# Mutating a minibinder against a flavin reductase-like protein

The target was a flavin reductase-like domain-containing protein from Streptomycetaceae.

Target sequence: MTGTDTQLFRQVAGRFATGVTVVTTRAADGPFGMTANSFATVSLDPRLVLVCIGERARIREHLLDTGSFAVTVLSSGQQATARRFADPSRPSGTAAFADDAWAPGPVTGNPVLLDGAGWFDCAVRDIHPAGDHSIVVGEVRALSLLPAEQPLIFAGGGFLPAPRPTLEVPA

Starting minibinder: MSEEEEREALKQEVLEAIDKYWKKVEKNPDDEKAFELLKAALKLLAIHGSDPESQKFARERLKELQ

The two are predicted to dock like this:
């Protein structure tokens, strides 16, 4: 699938502004992360989120092996982080996180980025095939807010400037 | 690896992160980003830590940063 139809699909989809996340796993061969804007909260009880993972994404095999993942909601200052984890040539393992402040999620051990806006530490609950992606539903086992309140915004195929703050509240 | 060994390894990694950012704050007390990262790592241990001693340690360190 290429050409004008794919471009139009992306253009229309880009009119829907989203936040940006980094989805992480940690298997025996080390940590792995991938930028995703196809994240949504699903349910409050039980606490569920979802991410959509492409069938060819390297993280897919890790998710199947570990049965768990973490999601960091990126802050407005993390454009470079978002680009780095979206780059197909990015290194694997610990080297991929060399420039990041991270710690293991408290339940699953999957990396959470400490300079994000918040994180979810998740067990995989369901994986639903959906065309060239899978919808991965996660049950949230732990979560936290982080001090960076302004999220990174993605629309029109690019990152938008930080929203104008209405109030900054220290953590 | 046992569950206990995994939990201890995770705790040790969080402690290493705390130590890293504590040293950055000591080197430059005006580094607000390093200060917030240190608080984030301590909160992870204080709120989500697997044992009461680690949680108490983190809470006391957070109090000292006030």
């Amino acid at each position: 699938m290429t050409g004008t139809d794919t471009q139009l699909f992306r253009q229309v989809a880009g009119r829907f502004a989203t936040g940006v996340t980094v989805v992480t796993t940690r298997a025996a061969d080390g940590p792995f992360g991938m930028t995703a804007n196809s994240f949504a909260t699903v349910s409050l009880d039980p606490r569920l989120v979802l991410v959509c993972i492409g069938e060819r994404a390297r993280i897919r095999e890790h998710l199947l092996d570990t049965g768990s993942f973490a999601v960091t909601v990126l802050s407005s200052g993390q454009q470079a982080t978002a680009r780095r984890f979206a780059d197909p040539s990015r290194p694997s393992g610990t080297a991929a996180f060399a420039d990041d402040a991270w710690a293991p999620g408290p339940v699953t051990g999957n990396p959470v980025l400490l300079d994000g806006a918040g994180w979810f530490d998740c067990a995989v609950r369901d994986i639903h095939p959906a065309g060239d992606h899978s919808i991965v539903v996660g049950e949230v086992r732990a979560l936290s807010l982080l001090p960076a309140e302004q999220p990174l915004i993605f629309a029109g195929g690019g990152f938008l400037p930080a929203p104008r703050p209405t109030l900054e509240v220290p953590a | 690896m046992s569950e206990e060994e995994e939990r201890e390894a995770l705790k040790q990694e969080v402690l290493e992160a705390i130590d890293k950012y504590w040293k950055k704050v000591e080197k430059n007390p005006d580094d607000e980003k390093a200060f917030e990262l240190l608080k984030a790592a301590l909160k992870l241990l204080a709120i989500h830590g697997s044992d009461p001693e680690s949680q108490k340690f983190a809470r006391e360190r957070l109090k000292e940063l006030q």

Every structure and every effect on binding described here was predicted by computer, and none was measured.

## Round 1: H48F

His48, on the binder's second helix, became phenylalanine. The histidine had rested against the target's Pro106, Trp119 and Ala142, and hydrogen-bonded to its Ser144 and the backbone of Leu143.

Predicted affinity was essentially unchanged, and the starting sequence remained the working design. Phe48 kept the packing but lost the hydrogen bonds, which suggested that they were worth little or that a greasier ring made up for them.

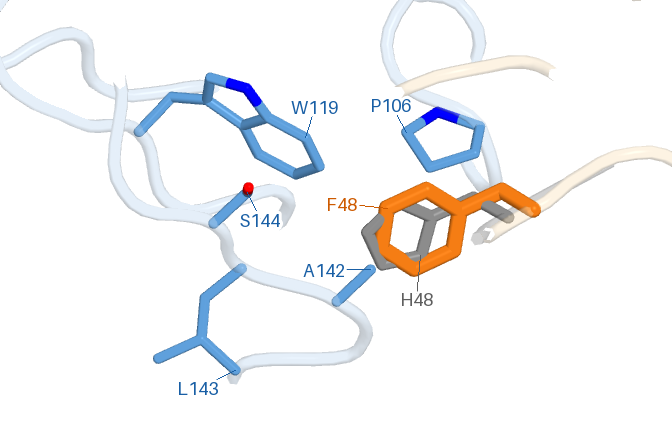
H48F beside target Pro106, Trp119, Ala142, Leu143 and Ser144, with the old side chain in gray, the new one in orange and target residues in blue. In every panel, a dashed line is a polar contact in that particular model; the description keeps to bonds found in a majority of the models.

## Round 2: L44F

One turn back along the second helix, Leu44 lay against the target's Trp119. This round replaced it with phenylalanine.

Computed binding went down, so the leucine stayed. The variant could not be placed reliably on the target, leaving its contacts unknown. A broad, rigid ring may have fitted this space less well than leucine did.

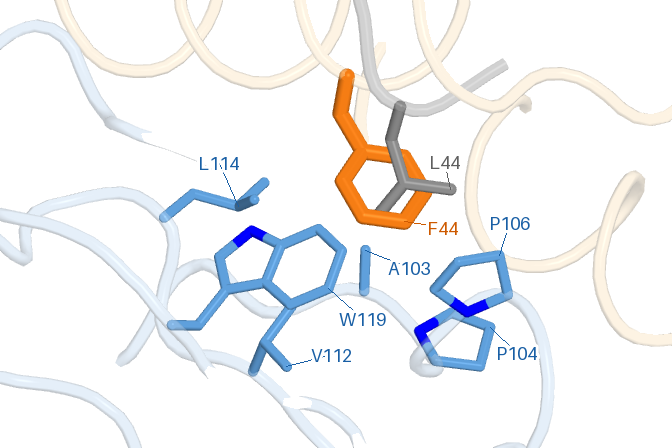
L44F with target Trp119 and nearby residues, including Pro106, Val112 and Leu114.

## Round 3: Y21I

Tyr21, on the binder's first helix, packed against the target's Ala101. It was exchanged for isoleucine.

The mutation was expected to hurt badly and was dropped. No trustworthy model of the complex emerged. One possibility is that a short, branched side chain could not cover the target loop as the flat tyrosine ring had.

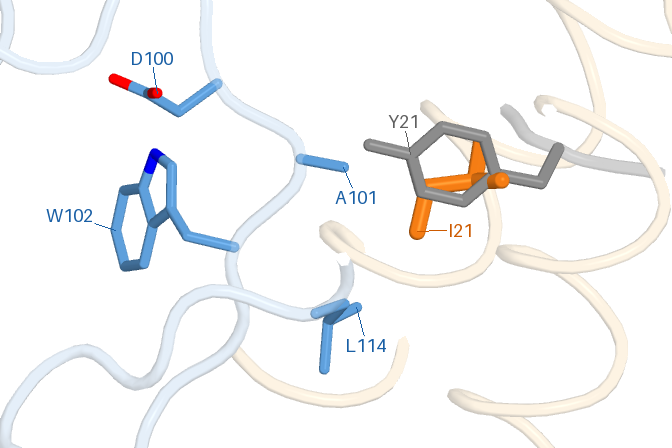
Y21I near target Asp100, Ala101, Trp102 and Leu114.

## Round 4: A40V

Ala40, on the second helix, set its methyl group against the target's Leu114. Changing it to valine added two carbons close to the backbone.

Predicted affinity fell steeply, and alanine was retained. The binding geometry became uncertain. The helix probably ran too close to the target here to take extra bulk, and valine is also less comfortable in a helix than alanine.

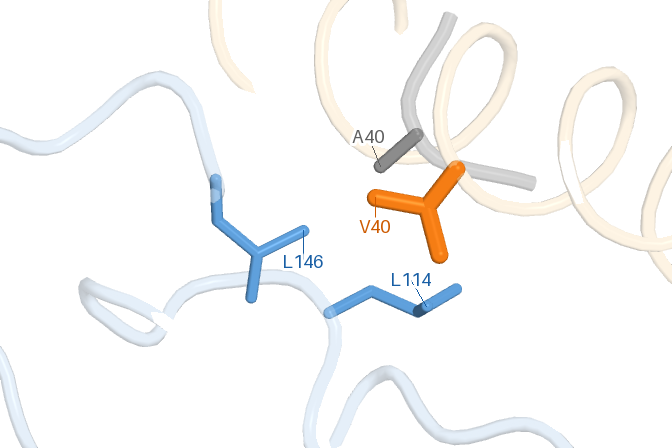
A40V laid onto the earlier design's pose, beside target Leu114 and Leu146.

## Round 5: V14Y

On the first helix, Val14 touched the target's Pro104. Tyrosine took its place.

This variant outperformed the starting sequence in silico and became the working design. Tyr14 packed against both Ala103 and Pro104 of the target and hydrogen-bonded to the Pro104 backbone. A ring tipped with a hydroxyl plausibly suited this strand, which offered small nonpolar side chains alongside polar backbone atoms.

Other contacts shifted too. Binder Lys43 gained a hydrogen bond to target Ser144, while binder Leu10 lost touch with target Gly109. The binder's His48 gave up its packing against target Trp119 and its bond to the Leu143 backbone.

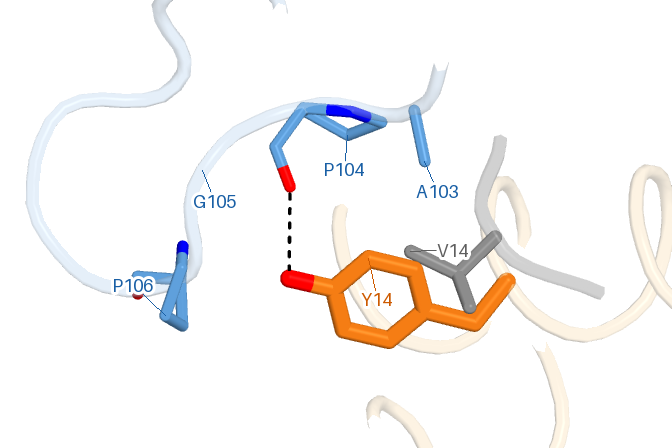
V14Y alongside target Ala103, Pro104, Gly105 and Pro106.

## Round 6: L37F

Leu37, on the second helix, sat among the target's Ala101, Leu114 and Asp115. It was mutated to phenylalanine.

Predicted affinity fell, and the mutation was set aside. Phe37 reached the same target residues, but the binder's Lys33, a turn away, lost both its packing and its salt bridge with target Asp115. The larger ring seemed to be accommodated at its neighbor's expense.

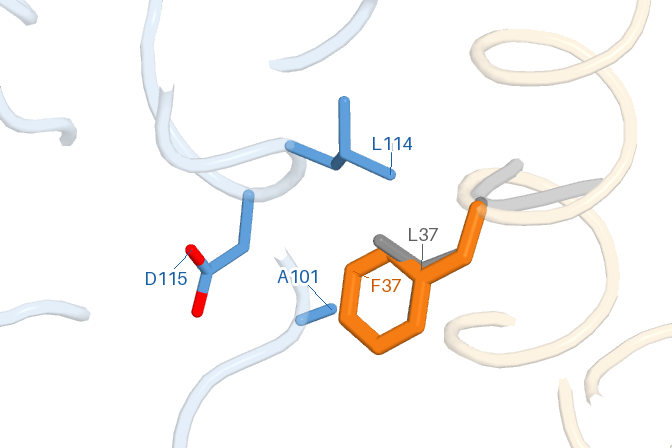
L37F among target Ala101, Leu114 and Asp115.

## Round 7: L10A

In the working design, Leu10 on the first helix leaned on the target's Pro104 and Pro106. This round trimmed it to alanine.

Computed binding went down sharply, so Leu10 was kept. The variant had no dependable docked position. Proline rings offer nonpolar surface, and a lone methyl group was probably too short to cover them.

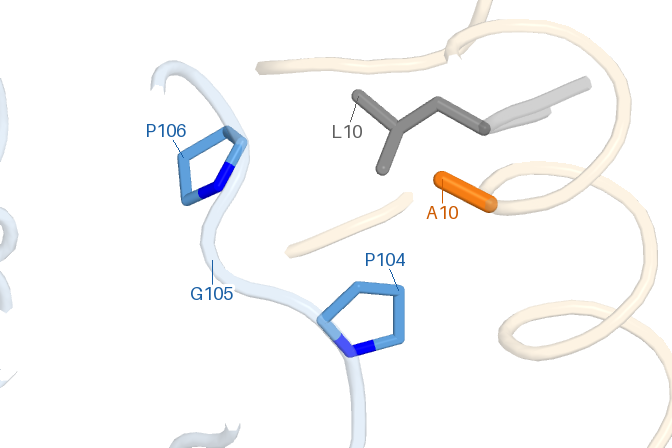
L10A facing target Pro104, Gly105 and Pro106.

## Round 8: E13Y

Glu13, also on the first helix, formed a salt bridge with the target's Arg26 and packed against its Pro104. It was replaced by tyrosine.

The variant underperformed by a wide margin in silico and was discarded. How it would sit on the target was unclear, but a neutral ring could not form the salt bridge, making the missing negative charge a likely cause.

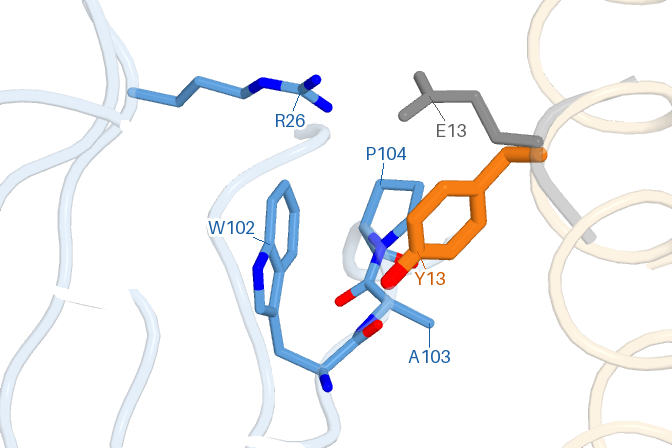
E13Y laid onto the earlier design's pose, near target Arg26, Trp102, Ala103 and Pro104.

## Round 9: E13R

The binder's Glu13, still paired with target Arg26, was next changed to arginine, a long side chain of opposite charge.

Predicted affinity fell a long way, and glutamate stayed. The modelling gave no convincing placement for this variant. Putting one arginine near another would presumably have turned an attraction into a repulsion.

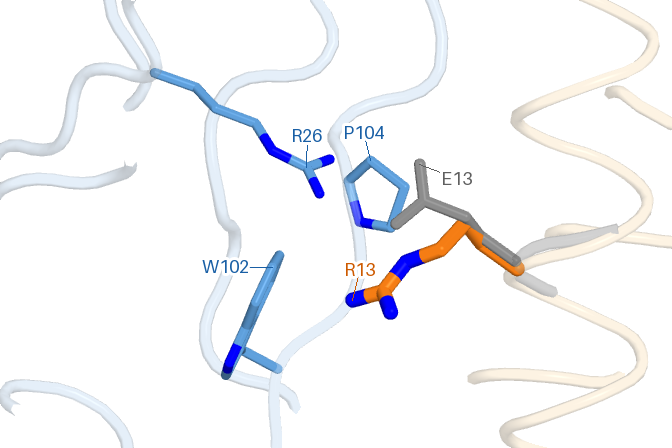
E13R laid onto the earlier design's pose, with target Arg26, Trp102 and Pro104.

## Round 10: Y14N

The binder's Tyr14 covered target Ala103 and Pro104 and hydrogen-bonded to the latter's backbone. Asparagine, smaller but also capable of hydrogen bonding, was substituted.

This mutation was expected to hurt, so the working design kept its tyrosine. The predicted complex was too uncertain to read contacts from. Polarity alone was apparently not enough, since asparagine lacked both the reach and the packing surface of the ring.

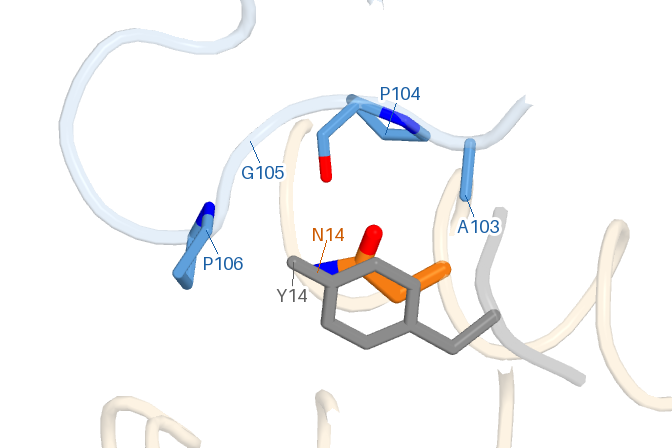
Y14N next to the target stretch from Ala103 to Pro106.

## Round 11: L37I

Leu37 of the binder, in contact with target Ala101, Leu114 and Asp115, became isoleucine. The size stayed the same while the branch point moved closer to the backbone.

Computed binding went up, and L37I joined V14Y in the working design. Ile37 touched the same target residues, so the contacts did not explain the gain. Its shape may simply have fitted them more snugly.

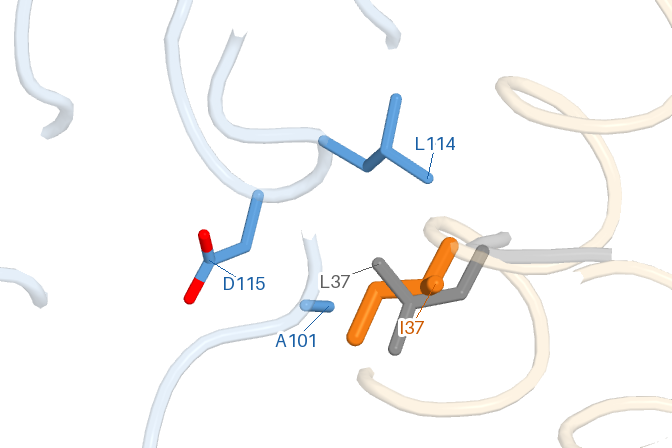
L37I against target Ala101, Leu114 and Asp115.

## Round 12: A17V

Ala17 lay on the first helix between the binder's Tyr14 and Tyr21, with no consistent contact to the target. It was enlarged to valine.

Predicted affinity rose, and the mutation was carried forward. Val17 only grazed the target's Trp102, Ala103 and Leu114. It may have filled a little empty space between the proteins, though such faint contacts left the reason uncertain.

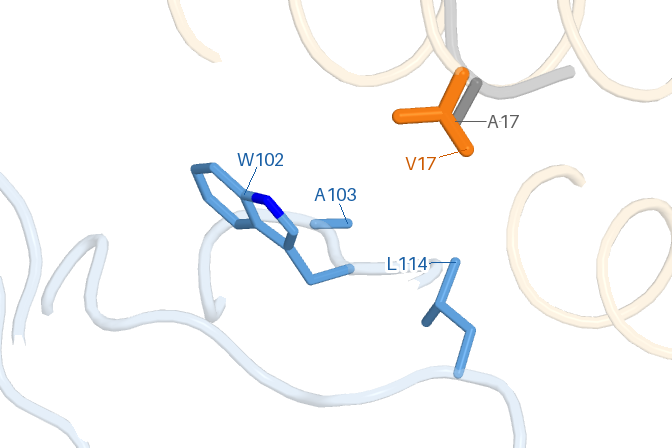
A17V near target Trp102, Ala103 and Leu114.

## Round 13: I37F

With Val17 now in place, phenylalanine was substituted for the binder's Ile37, which packed against target Ala101, Leu114 and Asp115.

In silico, the variant greatly underperformed the working design, which kept Ile37. As in round 6, the ring held the same partners while binder Lys33 lost its packing and salt bridge with target Asp115. Seeing this in two backgrounds strengthened the inference that the site preferred a compact aliphatic side chain.

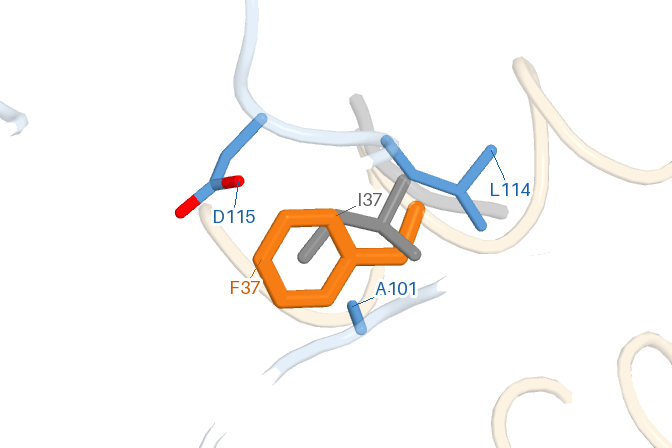
I37F with target Ala101, Leu114 and Asp115.

## Round 14: A40L

The binder's Ala40, resting on target Leu114, was changed to leucine, which is longer than valine and better suited to a helix.

Computed binding went far down, and the mutation was rejected. Leu40 no longer touched target Leu114 and instead met Leu146 and Pro147 in a target loop. The side chain appeared to have turned aside for lack of room, pointing to size as the problem it shared with valine.

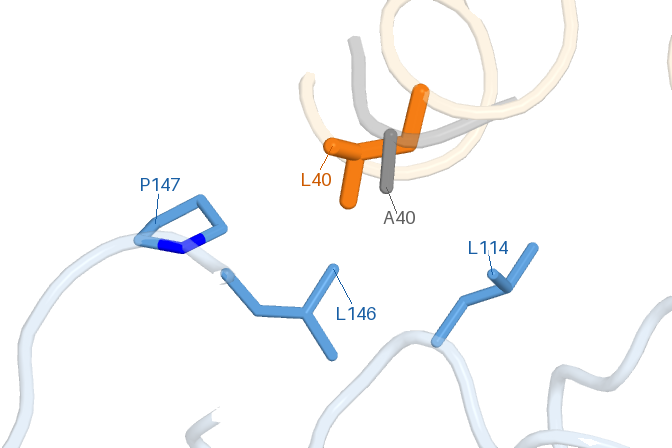
A40L with target Leu114, Leu146 and Pro147.

## Round 15: E36R

Glu36, on the second helix, packed against the target's Pro147. Mutating it to arginine reversed its charge.

The change was expected to help, and it entered the working design. Arg36 kept the Pro147 contact, extended to target Ala148 and formed a salt bridge with target Asp115. Binder Lys33 lost its own salt bridge to that aspartate but still packed against it. Since the bridge merely changed hands, the benefit may have come from the added packing and from removing a negative charge near Asp115.

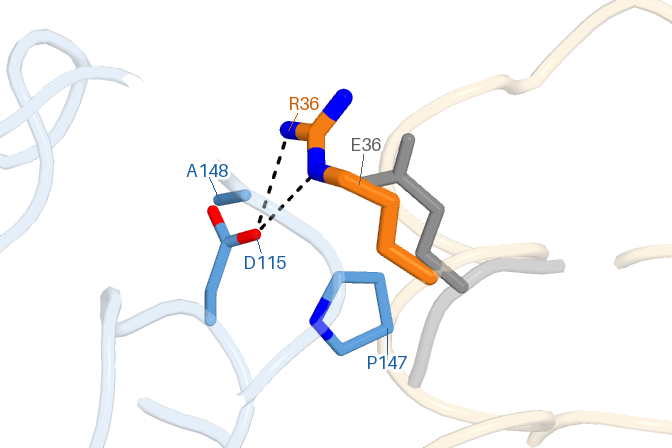
E36R beside target Asp115, Pro147 and Ala148.

## Round 16: L44P

Leu44, the second-helix residue lying against target Trp119, was replaced with proline.

Predicted affinity plunged, so leucine was retained. Pro44 still touched Trp119 and also reached target Ser144, but contacts changed across the interface. The binder lost the hydrogen bond from Tyr14 to target Pro104, along with the packing of Tyr21 on target Ala101 and of Lys33 on target Asp115. In exchange, its Leu10 met target Gly109, its Val17 settled on target Ala103, and its His48 regained the bond to target Leu143.

Proline lacks the backbone hydrogen that a helix relies on, so a distorted helix could have caused this widespread rearrangement.

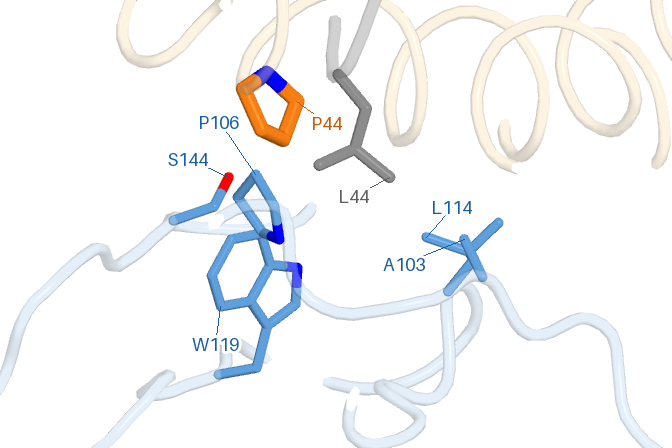
L44P with target Trp119 and Ser144, plus Ala103, Pro106 and Leu114.

## Round 17: A40M

Methionine, unbranched and flexible, was tried in place of the binder's Ala40 opposite target Leu114.

The variant underperformed severely in silico, and alanine stayed. Met40 kept contact with Leu114 and added target Leu146 and Pro147. However, binder Arg36 lost its salt bridge to target Asp115 and its contact with Ala148, and binder Ile37 also parted from Asp115, although Lys33 recovered its bridge. Even a pliable side chain seemed too large to fit here without unsettling its neighbors.

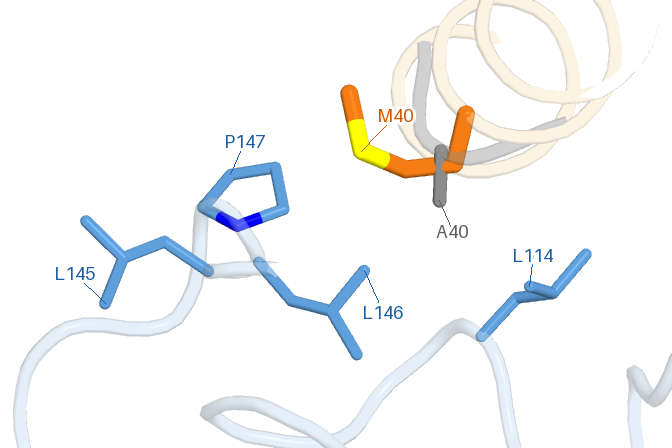
A40M among target Leu114, Leu145, Leu146 and Pro147.

## Round 18: E13F

The binder's Glu13, bridging to target Arg26 and touching Pro104, became the wholly nonpolar phenylalanine.

This was expected to hurt a great deal and was not adopted. The binder took up a different pose, with Phe13 against target Ala103, Pro106, Val112, Leu114 and Trp119. That hydrophobic patch apparently did not compensate for leaving the original arrangement. Like tyrosine and arginine, phenylalanine could not supply a negative partner for Arg26.

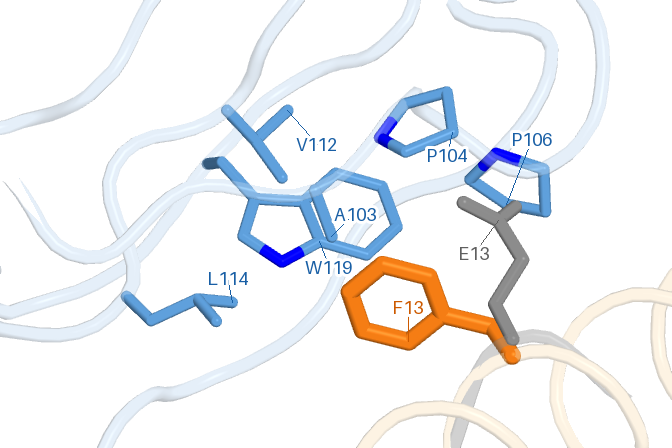
E13F with the old binder laid onto the new pose, near target Ala103, Pro104, Pro106, Val112, Leu114 and Trp119.

## Round 19: K43R

Lys43, on the second helix, hydrogen-bonded to the target's Ser144 and the backbone of its Leu145. Arginine replaced it, preserving the positive charge.

Computed binding held about level, and the working design kept lysine. Arg43 only brushed those target residues, suggesting that the lysine's hydrogen bonds contributed little, perhaps because water could satisfy the same groups.

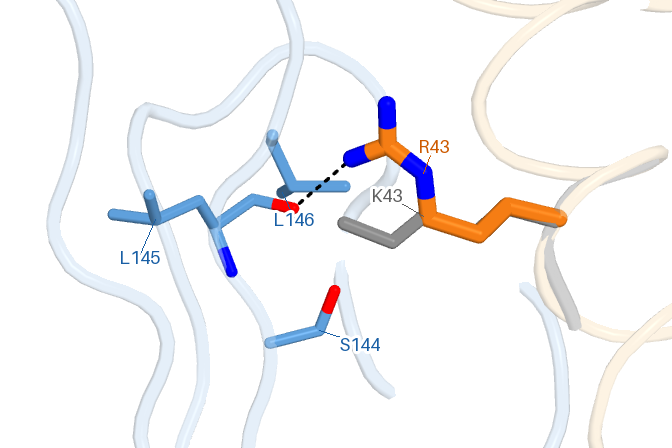
K43R beside target Ser144, Leu145 and Leu146.

## The final design: V14Y, A17V, E36R and L37I

The best design overall carried these four mutations. Its predicted affinity was far above that of the starting sequence, and its interface was modelled with confidence.

Final sequence: MSEEEEREALKQEYLEVIDKYWKKVEKNPDDEKAFRILKAALKLLAIHGSDPESQKFARERLKELQ

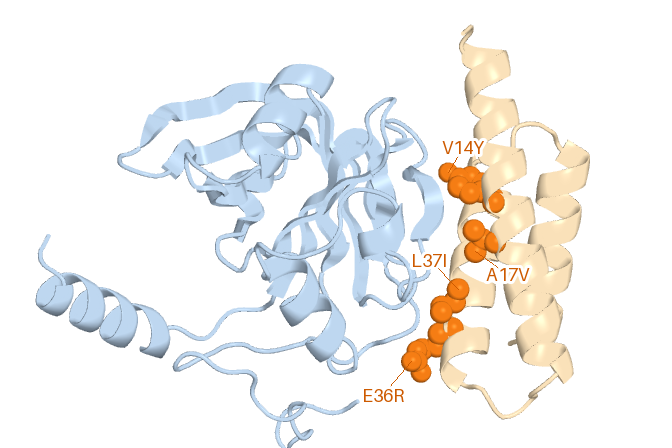
The whole final complex, with the target in pale blue, the binder in pale orange and the side chains that differ from the start as orange spheres.

## What this target wants from a binder

On the binder's first helix, the predictions favored covering the target from Ala101 to Pro106. That meant leucine at position 10 against the prolines, tyrosine at 14 for packing and a backbone hydrogen bond, valine over alanine at 17, and tyrosine over isoleucine at 21. They strongly favored glutamate at 13, opposite target Arg26, over aromatic or positive replacements.

On the second helix, they favored carefully sized nonpolar side chains facing target Leu114 and Trp119: isoleucine at 37, alanine at 40 and leucine at 44. Arginine was preferred to glutamate at 36, near target Asp115. Binder positions 43 and 48 were more forgiving, each accepting the one substitute tried.

The changes to avoid, by these predictions, were shrinking Leu10 or Tyr21, removing the acid at 13, enlarging Ala40, putting phenylalanine at 37 or 44, and placing proline within the second helix. A side chain that touched more of the target was no guarantee of higher predicted affinity, particularly when it disturbed the contacts around it.